Side-chain replacements in a nanobody designed against a bacterial acyltransferase

The target was 1-acyl-sn-glycerol-3-phosphate acyltransferase from Verrucomicrobiota: MRPWYAVARALVKVVLRLCFRLQGEGNERVPGGGLLLVSNHASYLDPLAVGSVVPREIYYLARRSLFRGPMAGLLTSVNTIPTAREHPEPAALRKILGLLTEGHGVLIFPEGTRSADGKLQSAEPGAGFLAAQAQVPILPVRVFGSFEALSRSSRFPRLAPIRVAVGSPYQPRPMRDGETKKEYYRSLAEEMMRRIGELR

The starting binder was a nanobody (VHH) of 119 residues: QLQLQESGPGLVKPSETLSLTCTVSGGSVNTPLIYWGWIRQPPGKGLEWIGHILDNVITTYEPSLENRVTISVDTSKNQFSLKLSSVTAADTAVYYCARYDVKTSSYHRGQGTLVTVSS

Here is the predicted structure of the unmutated complex.
Amino acid sequence: MRPWYAVARALVKVVLRLCFRLQGEGNERVPGGGLLLVSNHASYLDPLAVGSVVPREIYYLARRSLFRGPMAGLLTSVNTIPTAREHPEPAALRKILGLLTEGHGVLIFPEGTRSADGKLQSAEPGAGFLAAQAQVPILPVRVFGSFEALSRSSRFPRLAPIRVAVGSPYQPRPMRDGETKKEYYRSLAEEMMRRIGELR
Amino acid sequence: QLQLQESGPGLVKPSETLSLTCTVSGGSVNTPLIYWGWIRQPPGKGLEWIGHILDNVITTYEPSLENRVTISVDTSKNQFSLKLSSVTAADTAVYYCARYDVKTSSYHRGQGTLVTVSS
């Protein structure tokens, strides 16, 4: 873990513990090597909460519009990759696949966008495509309380408890005979959400 | 030797559907990790991304066009296509098909075809 990343992570962890009573469970199950972390998404706080609990460097995705001025340097310094609003551009996809192949962890949100009501949503097939191409372990993670703390529609955070539950890593299944690519990617994405939803 | 060639009507009436086809030669539309896309350039303006299809499955469209655009692939003809419904004069542009290979970072664009929306 790079020293600056460790310092930034520690600072964020302290803030989340003091302001949101951040608790983490199951972080001992986080493997090394190429790793696709998949989480529900209900708040801007979710990447911060997951990154604070996970005991390794991981990579994050953020909207390209945030990469301006000093913020661009800060986000880059903590492993944040700029992407288009709702989907990774071709260059971003190439970088993500490269990172996974090189033995890094990457956090994605299979729902594609933050939940408007705090409930789990259907997964986008792009998450399944990424799992199919990368063929690395998938680690389900579930964030509780972040919608109440800072929902998509809120302008200001609220002091609500946040908890991060880390599941068990698993391998994406192989494509079955007669299955289309579309069915396969959707099935992989649905499995991600099922495993996230099972976490307590 | 990879080449992309746009084809389709150069004139479309308002409210109708603009339909273009891109024929691929020197490669296959079924190649994995390829983005097949459409861009356009209205008169006197810069290039505008319309959308693309990744791995013949995952479509992504410009949000302002999302409800009017469809991109699809025909592997039997080695082609991919654009349909843009309910066109107006604002949709008059030079339309280009494009290919991006994620593995190699190579980019190819067709020569473009002018589509005019007019009565």
């Amino acid at each position: 873990m790079r020293p600056w990343y460790a310092v930034a992570r520690a600072l964020v962890k302290v803030v989340l513990r003091l302001c949101f009573r951040l608790q983490g469970e199951g972080n001992e199950r986080v493997p090394g090597g190429g790793l696709l972390l998949v989480s529900n998404h209900a708040s801007y706080l979710d990447p911060l909460a997951v990154g604070s609990v996970v005991p390794r460097e991981i990579y994050y995705l953020a909207r390209r519009s945030l990469f301006r001025g000093p913020m661009a340097g800060l986000l880059t310094s903590v492993n944040t990759i700029p992407t288009a609003r709702e989907h990774p551009e071709p260059a971003a996809l190439r970088k993500i696949l490269g990172l996974l192949t090189e033995g890094h962890g990457v956090l994605i949100f299979p729902e594609g966008t933050r939940s408007a009501d705090g409930k789990l949503q259907s997964a986008e097939p792009g998450a399944g495509f990424l799992a199919a191409q990368a063929q690395v372990p998938i680690l389900p993670v579930r964030v509780f309380g972040s919608f109440e703390a800072l929902s998509r529609s809120s302008r200001f955070p609220r002091l609500a408890p946040i908890r991060v539950a880390v599941g068990s890593p698993y391998q994406p299944r192989p494509m079955r005979d007669g299955e289309t690519k579309k069915e396969y990617y959707r099935s992989l994405a649905e499995e991600m959400m099922r495993r996230i939803g099972e976490l307590r | 030797q990879l080449q992309l060639q746009e084809s389709g009507p150069g004139l479309v009436k308002p409210s109708e559907t603009l339909s273009l086809t891109c024929t691929v030669s020197g490669g296959s539309v079924n190649t994995p990790l390829i983005y097949w896309g459409w861009i356009r350039q209205p008169p006197g303006k810069g290039l505008e991304w319309i959308g693309h299809i990744l791995d013949n499955v995952i479509t992504t469209y410009e949000p302002s066009l999302e409800n009017r655009v469809t991109i699809s692939v025909d592997t039997s003809k080695n082609q991919f296509s654009l349909k843009l419904s309910s066109v107006t004069a604002a949709d008059t542009a030079v339309y280009y098909c494009a290919r991006y290979d994620v593995k190699t970072s190579s980019y190819h664009r067709g020569q473009g075809t002018l589509v005019t929306v007019s009565s």

The site was mostly helical. In the starting model, target Pro90, Leu93 and Arg94 met the binder's CDR3 loop, with binder Tyr35 and Leu54 alongside, while target His87, in a nearby loop, met binder Thr60. Target Phe129 lay against side chains from CDR1 and CDR2, and target Lys181, Lys182 and Tyr185 faced CDR2. Numbering is sequential along each chain and follows no antibody scheme. All structures and binding effects were computed, and none was measured.

(1) Y35H, in CDR1, ranked far lower than the starting design, which remained the running best. Binder Tyr35 had rested against target Pro90 and Leu93, whereas the histidine variant could not be placed reliably. A smaller, more polar ring probably covered this nonpolar patch less well.

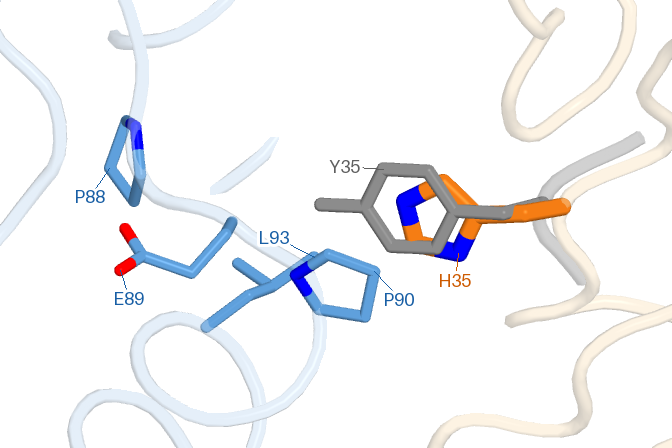
Y35H beside target Pro90 and Leu93, with the old side chain in gray, the new one in orange and target residues in blue. The close-ups each come from a single predicted structure, whose polar contacts are dashed; the discussion ignores those that don't recur across predictions.

(2) T60D in CDR2 and V102L in CDR3 together scored above the starting design, and both were carried forward. Binder Leu102 kept valine's contacts with target Leu93 and Arg94, including a backbone hydrogen bond to the arginine, and also reached target Phe129. Binder Asp60 only grazed target Arg85 and His87, where threonine had packed against the histidine. Among other shifts, binder His52 met target Pro90, and binder Tyr35 and Leu54 drew away from target Leu93. Leucine's longer reach was a plausible source of the gain, although this variant did not separate the two replacements.

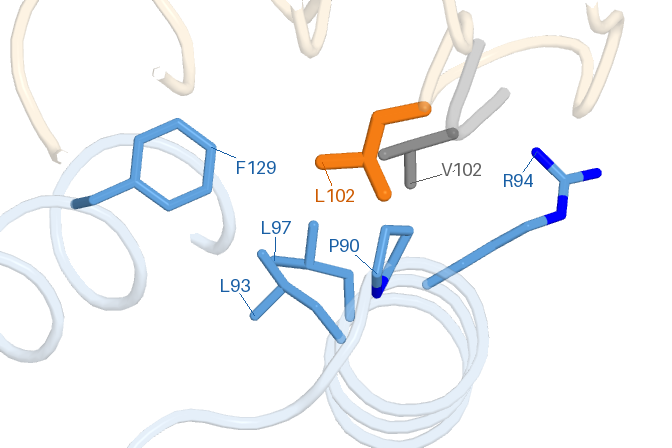
V102L among target Leu93, Arg94, Leu97 and Phe129.

(3) L54Y, in CDR2, was predicted to weaken binding greatly and was dropped. Binder Leu54 had lain against target Phe129, and with tyrosine no dependable model of the complex emerged. Aromatic rings can pair favorably, but this position may have lacked room for a rigid ring and its hydroxyl.

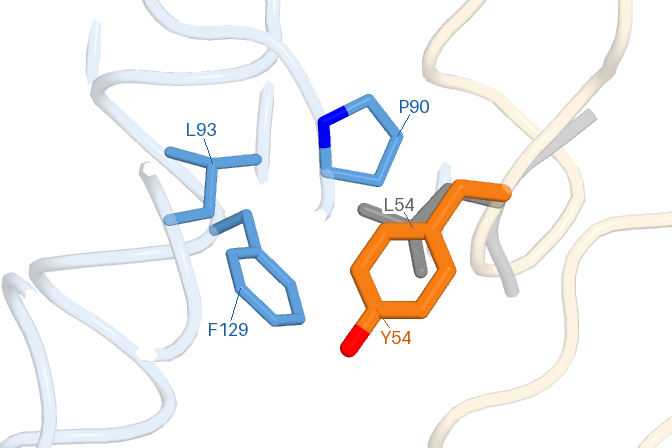
L54Y near target Pro90, Leu93 and Phe129.

(4) The CDR2 pair D55S and V57I scored far below the running best. Binder Asp55 had formed a salt bridge with target Lys181 and a hydrogen bond to target Tyr185, while binder Val57 touched both residues and target Lys182. The variant had no credible bound arrangement. Losing the negative charge was a likely cost, though crowding by isoleucine could also have contributed.

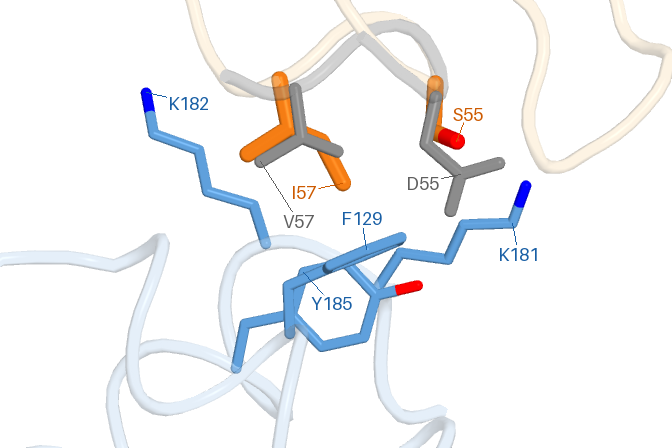
D55S and V57I, laid onto the earlier design's pose, with target Phe129, Lys181, Lys182 and Tyr185.

(5) T104P, in CDR3, was predicted to be very harmful. Binder Thr104 had only brushed target Arg94, so its contacts did not explain why the variant's placement became uncertain. Proline restricts the backbone and lacks an amide hydrogen, and it may have distorted a loop whose neighboring residues hydrogen-bonded to that arginine.

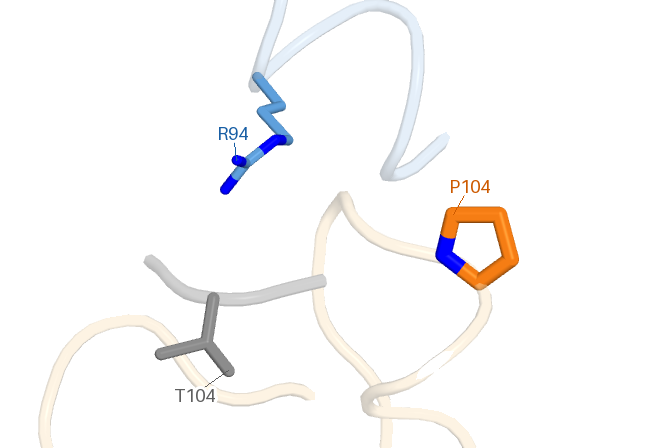
T104P beside target Arg94, overlaid on the earlier design's pose.

(6) D60S was predicted to be harmless, ranking about level with the running best, which kept Asp60. Serine settled against target His87, which aspartate had scarcely reached. Removing the charge and making this closer contact thus brought no clear net benefit.

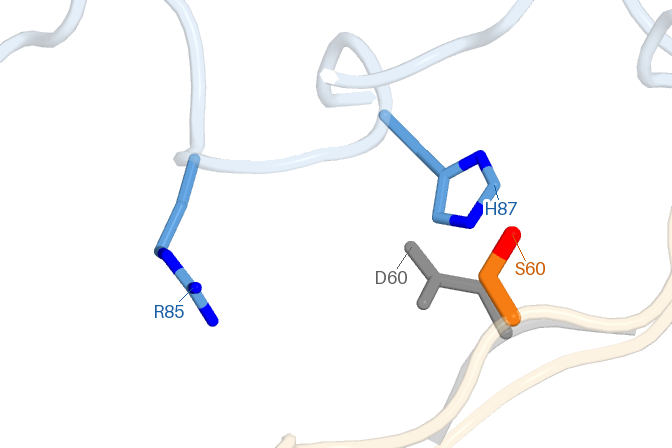
D60S with target Arg85 and His87.

(7) Combining Y35R with K103R was predicted to diminish binding sharply. Binder Tyr35 had covered target Pro90, and binder Lys103 had shared a backbone hydrogen bond with target Arg94; the new contacts could not be assigned with confidence. A charged group on the nonpolar proline seemed the likelier problem, given the earlier sensitivity of position 35, but neither replacement was tested alone.

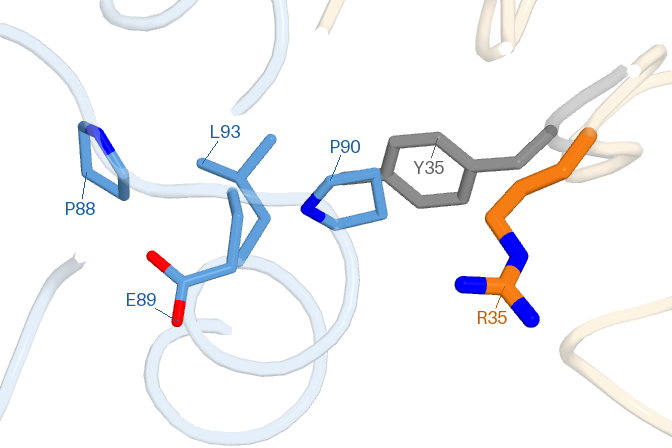
Y35R near target Glu89, Pro90 and Leu93.

(8) D60E ranked far lower than the running best. Binder Asp60 had made only glancing contact with target Arg85 and His87, and glutamate was similarly peripheral, near target His87 and Pro88. The charge was unchanged, and these faint contacts did not account for so large a penalty from one added methylene group.

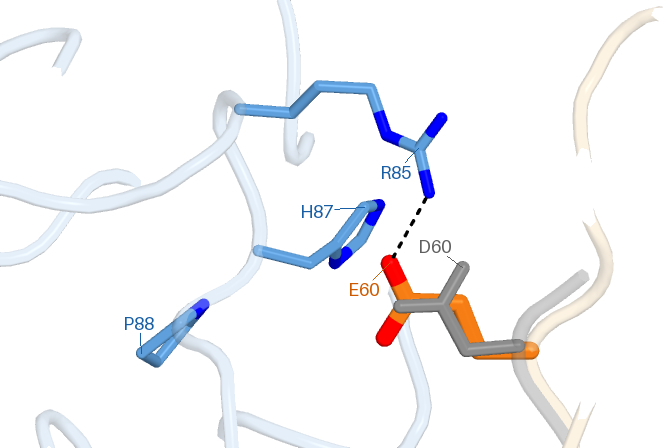
D60E alongside target Arg85, His87 and Pro88.

(9) With I58Y in CDR2, the design scored far below the running best. Binder Ile58 had fitted against target Pro125 and Phe129, but the tyrosine variant yielded no trustworthy complex. This helical surface appeared to suit a compact aliphatic side chain better than a long ring with a polar tip.

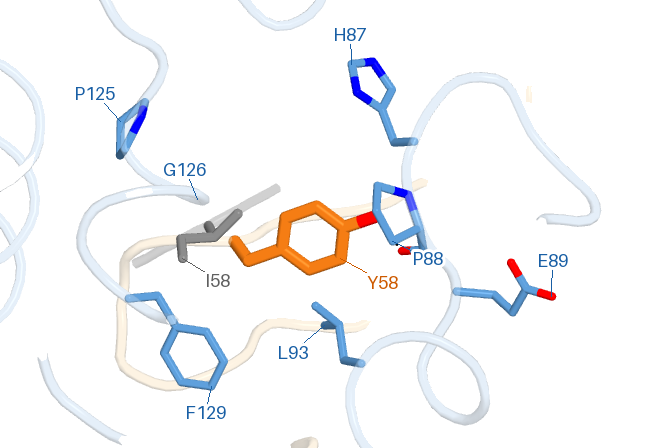
I58Y among target His87, Leu93, Pro125 and Phe129.

(10) L102E was predicted to weaken binding severely. Binder Leu102 had spanned target Leu93, Arg94 and Phe129, and glutamate left the binding geometry unresolved. Although an acid might in principle pair with the arginine, it probably cost too much to strip water from a charge beside two hydrophobic residues.

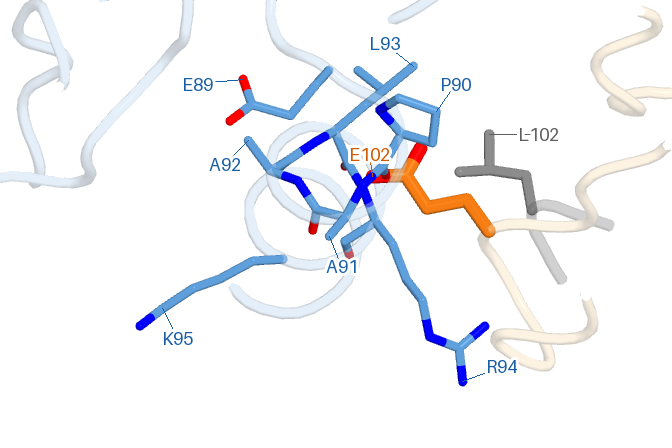
L102E, superimposed on the earlier design's pose, with target Pro90, Leu93 and Arg94.

(11) S105G, in CDR3, was predicted to boost binding and joined the running best. Binder Ser105 had leaned on target Arg94, which glycine hardly touched. However, binder Thr104 gained a backbone hydrogen bond to that arginine, while binder Val57 lost contact with target Tyr185. Glycine's conformational freedom may have let the loop present its backbone more favorably.

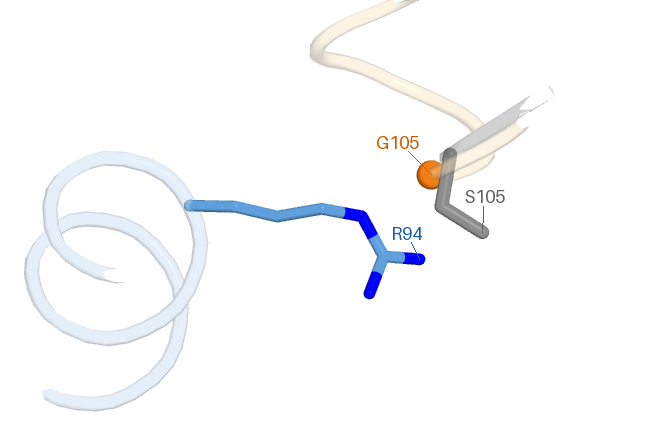
S105G next to target Arg94.

(12) I58W ranked far lower than the new running best. Binder Ile58 had contacted target Phe129, and tryptophan additionally reached target His87, Pro88, Leu93, Gly126 and Leu130. Its neighbors shifted, however: binder Asp55 no longer packed against target Lys181, and binder Val57 exchanged target Lys182 for Phe129 and Tyr185. The bulky ring may have bought its wider footprint by displacing the rest of CDR2.

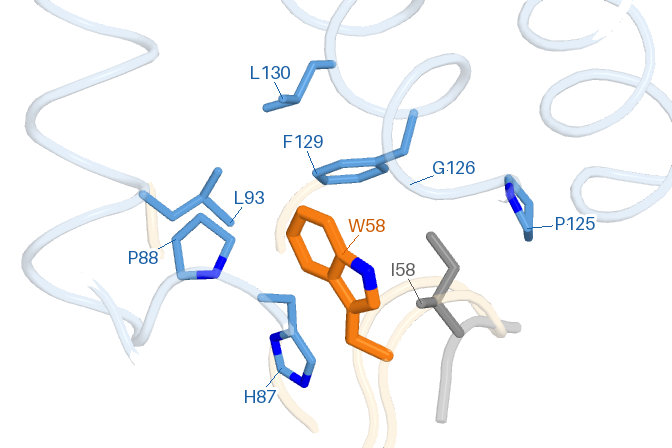
I58W with target His87, Pro88, Leu93, Gly126, Phe129 and Leu130.

(13) L54N was predicted to be strongly harmful. Binder Leu54 had offered target Phe129 a hydrocarbon surface, and the asparagine variant could not be positioned with any certainty. Asparagine is close to leucine in size but polar, so this result and that for tyrosine suggested a need for both modest bulk and hydrophobicity.

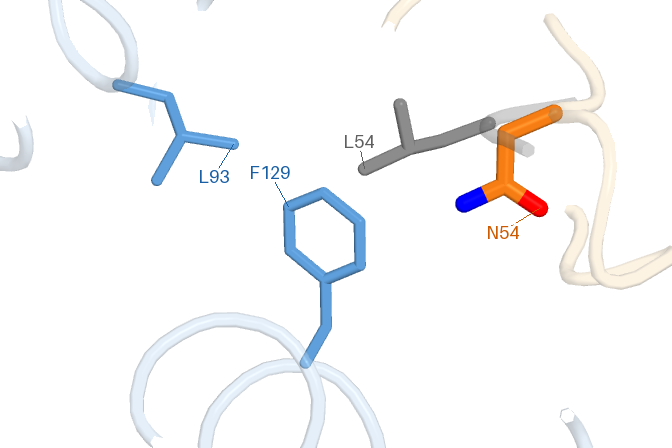
L54N, laid onto the earlier design's pose, beside target Leu93 and Phe129.

(14) The I58K variant scored far below the running best. Where binder Ile58 had sat against target Phe129, lysine gave no reliable interface. It would presumably have brought a positive charge onto a nonpolar surface and, like both aromatic replacements at this position, it reached farther than isoleucine.

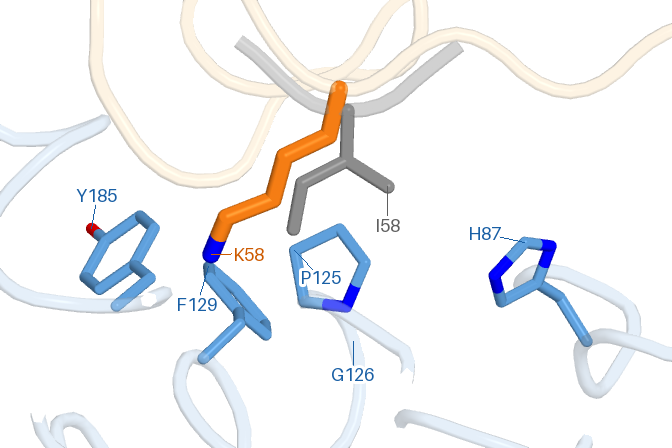
I58K, overlaid on the earlier design's pose, near target Pro125, Phe129 and Tyr185.

(15) L102Y was predicted to diminish binding greatly. In the running best, binder Leu102 nestled among target Leu93, Arg94, Leu97 and Phe129, while the tyrosine variant lacked a convincing bound model. Taken with the glutamate result, this pointed to a recess suited to a branched aliphatic group and intolerant of charge or a large, polar-tipped ring.

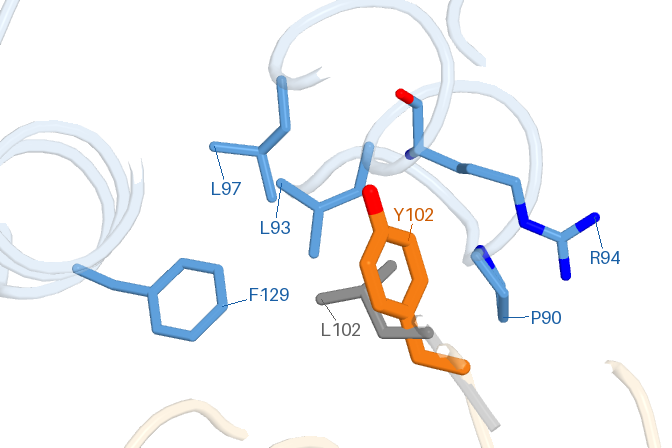
L102Y amid target Leu93, Arg94, Leu97 and Phe129.

(16) D60T, which restored the starting residue, ranked higher and was carried forward. Threonine packed against target His87, which binder Asp60 had only skimmed. Serine had made that contact without a gain, so threonine's methyl group may have improved the fit. The result also suggested that V102L had supplied the benefit in variant 2, although Gly105 had since been introduced.

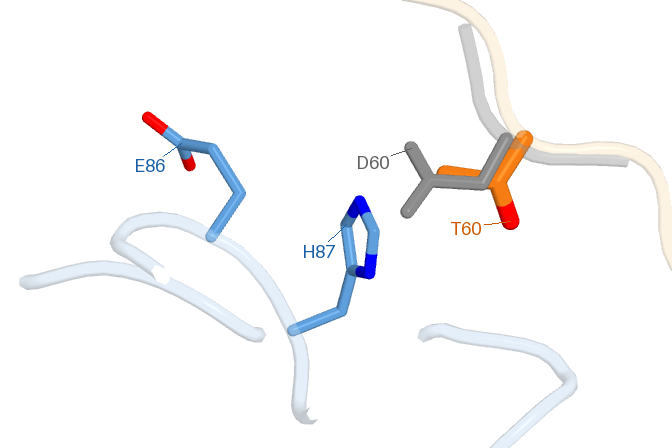
D60T beside target Glu86 and His87.

(17) K103Y and G105Y, both in CDR3, together scored far below the running best. The old residues had made little contact with target Arg94, whereas binder Tyr103 formed a backbone hydrogen bond to it and binder Tyr105 lay against it. Elsewhere, binder His52 and Ile58 lost contact with target Pro90 and Tyr185, respectively, and binder Asp55 lost a backbone hydrogen bond to target Lys181. Local gains may have come at the expense of CDR2, though neither tyrosine could be singled out.

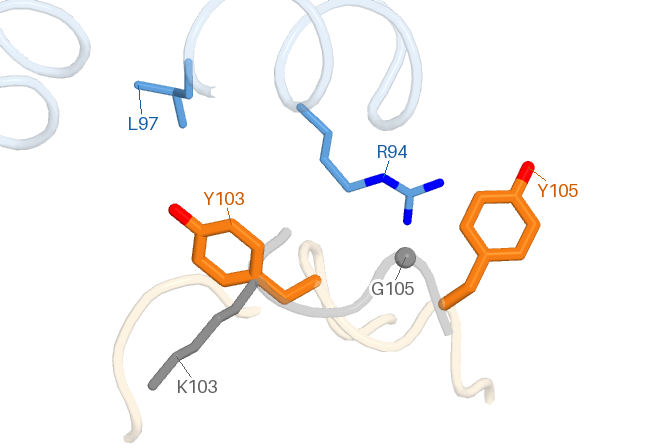
K103Y and G105Y with target Arg94 and Leu97.

(18) L33Y, in CDR1, was predicted to weaken binding and was not kept. Like leucine, binder Tyr33 contacted target Phe129 and Gln133, and it added a hydrogen bond to the glutamine. These contacts did not explain the decline, although a new hydrogen bond need not repay the loss of bonds to water.

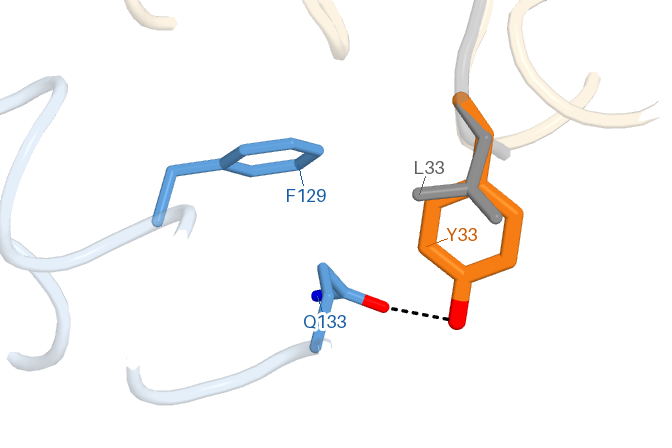
L33Y against target Phe129 and Gln133.

The best design overall was variant 16: QLQLQESGPGLVKPSETLSLTCTVSGGSVNTPLIYWGWIRQPPGKGLEWIGHILDNVITTYEPSLENRVTISVDTSKNQFSLKLSSVTAADTAVYYCARYDLKTGSYHRGQGTLVTVSS

It differed from the start by V102L and S105G, ranked far higher, and had a confidently predicted interface.

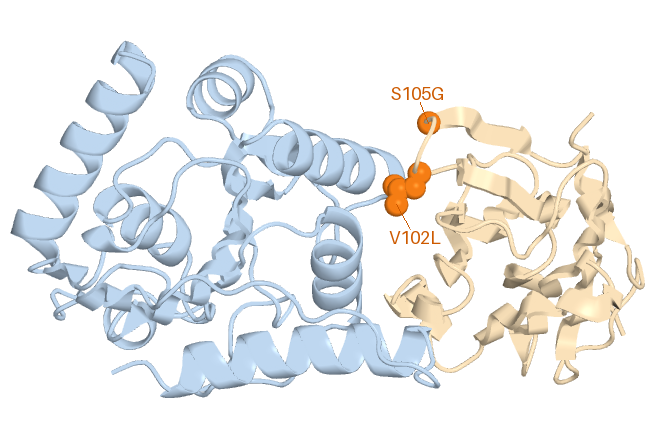
The final complex, with the target in pale blue, the binder in pale orange and the side chains that differ from the start as orange spheres.

The predictions favored a binder that surrounded target Phe129 with medium-sized aliphatic side chains, namely Leu33, Leu54, Ile58 and Leu102, the last also reaching target Leu93, Arg94 and Leu97. Around this core, they favored the aromatic ring of binder Tyr35 over target Pro90 and Leu93, and the small, neutral Thr60 against target His87. Binder Asp55 and Val57, tested only as a pair, supplied an acid for target Lys181 and a compact nonpolar neighbor. Target Arg94 was best served by backbone hydrogen bonds involving binder residues 102 and 104, with a flexible glycine at 105.

The predictions disfavored aromatic rings at binder positions 33, 54, 58 and 102, and the polar or charged residues tried at the last three. They also went against histidine at 35, glutamate at 60, proline at 104 and paired tyrosines at 103 and 105. Larger side chains sometimes added contacts yet ranked lower, so this site appeared to reward a close hydrophobic fit that left the neighboring loops in place.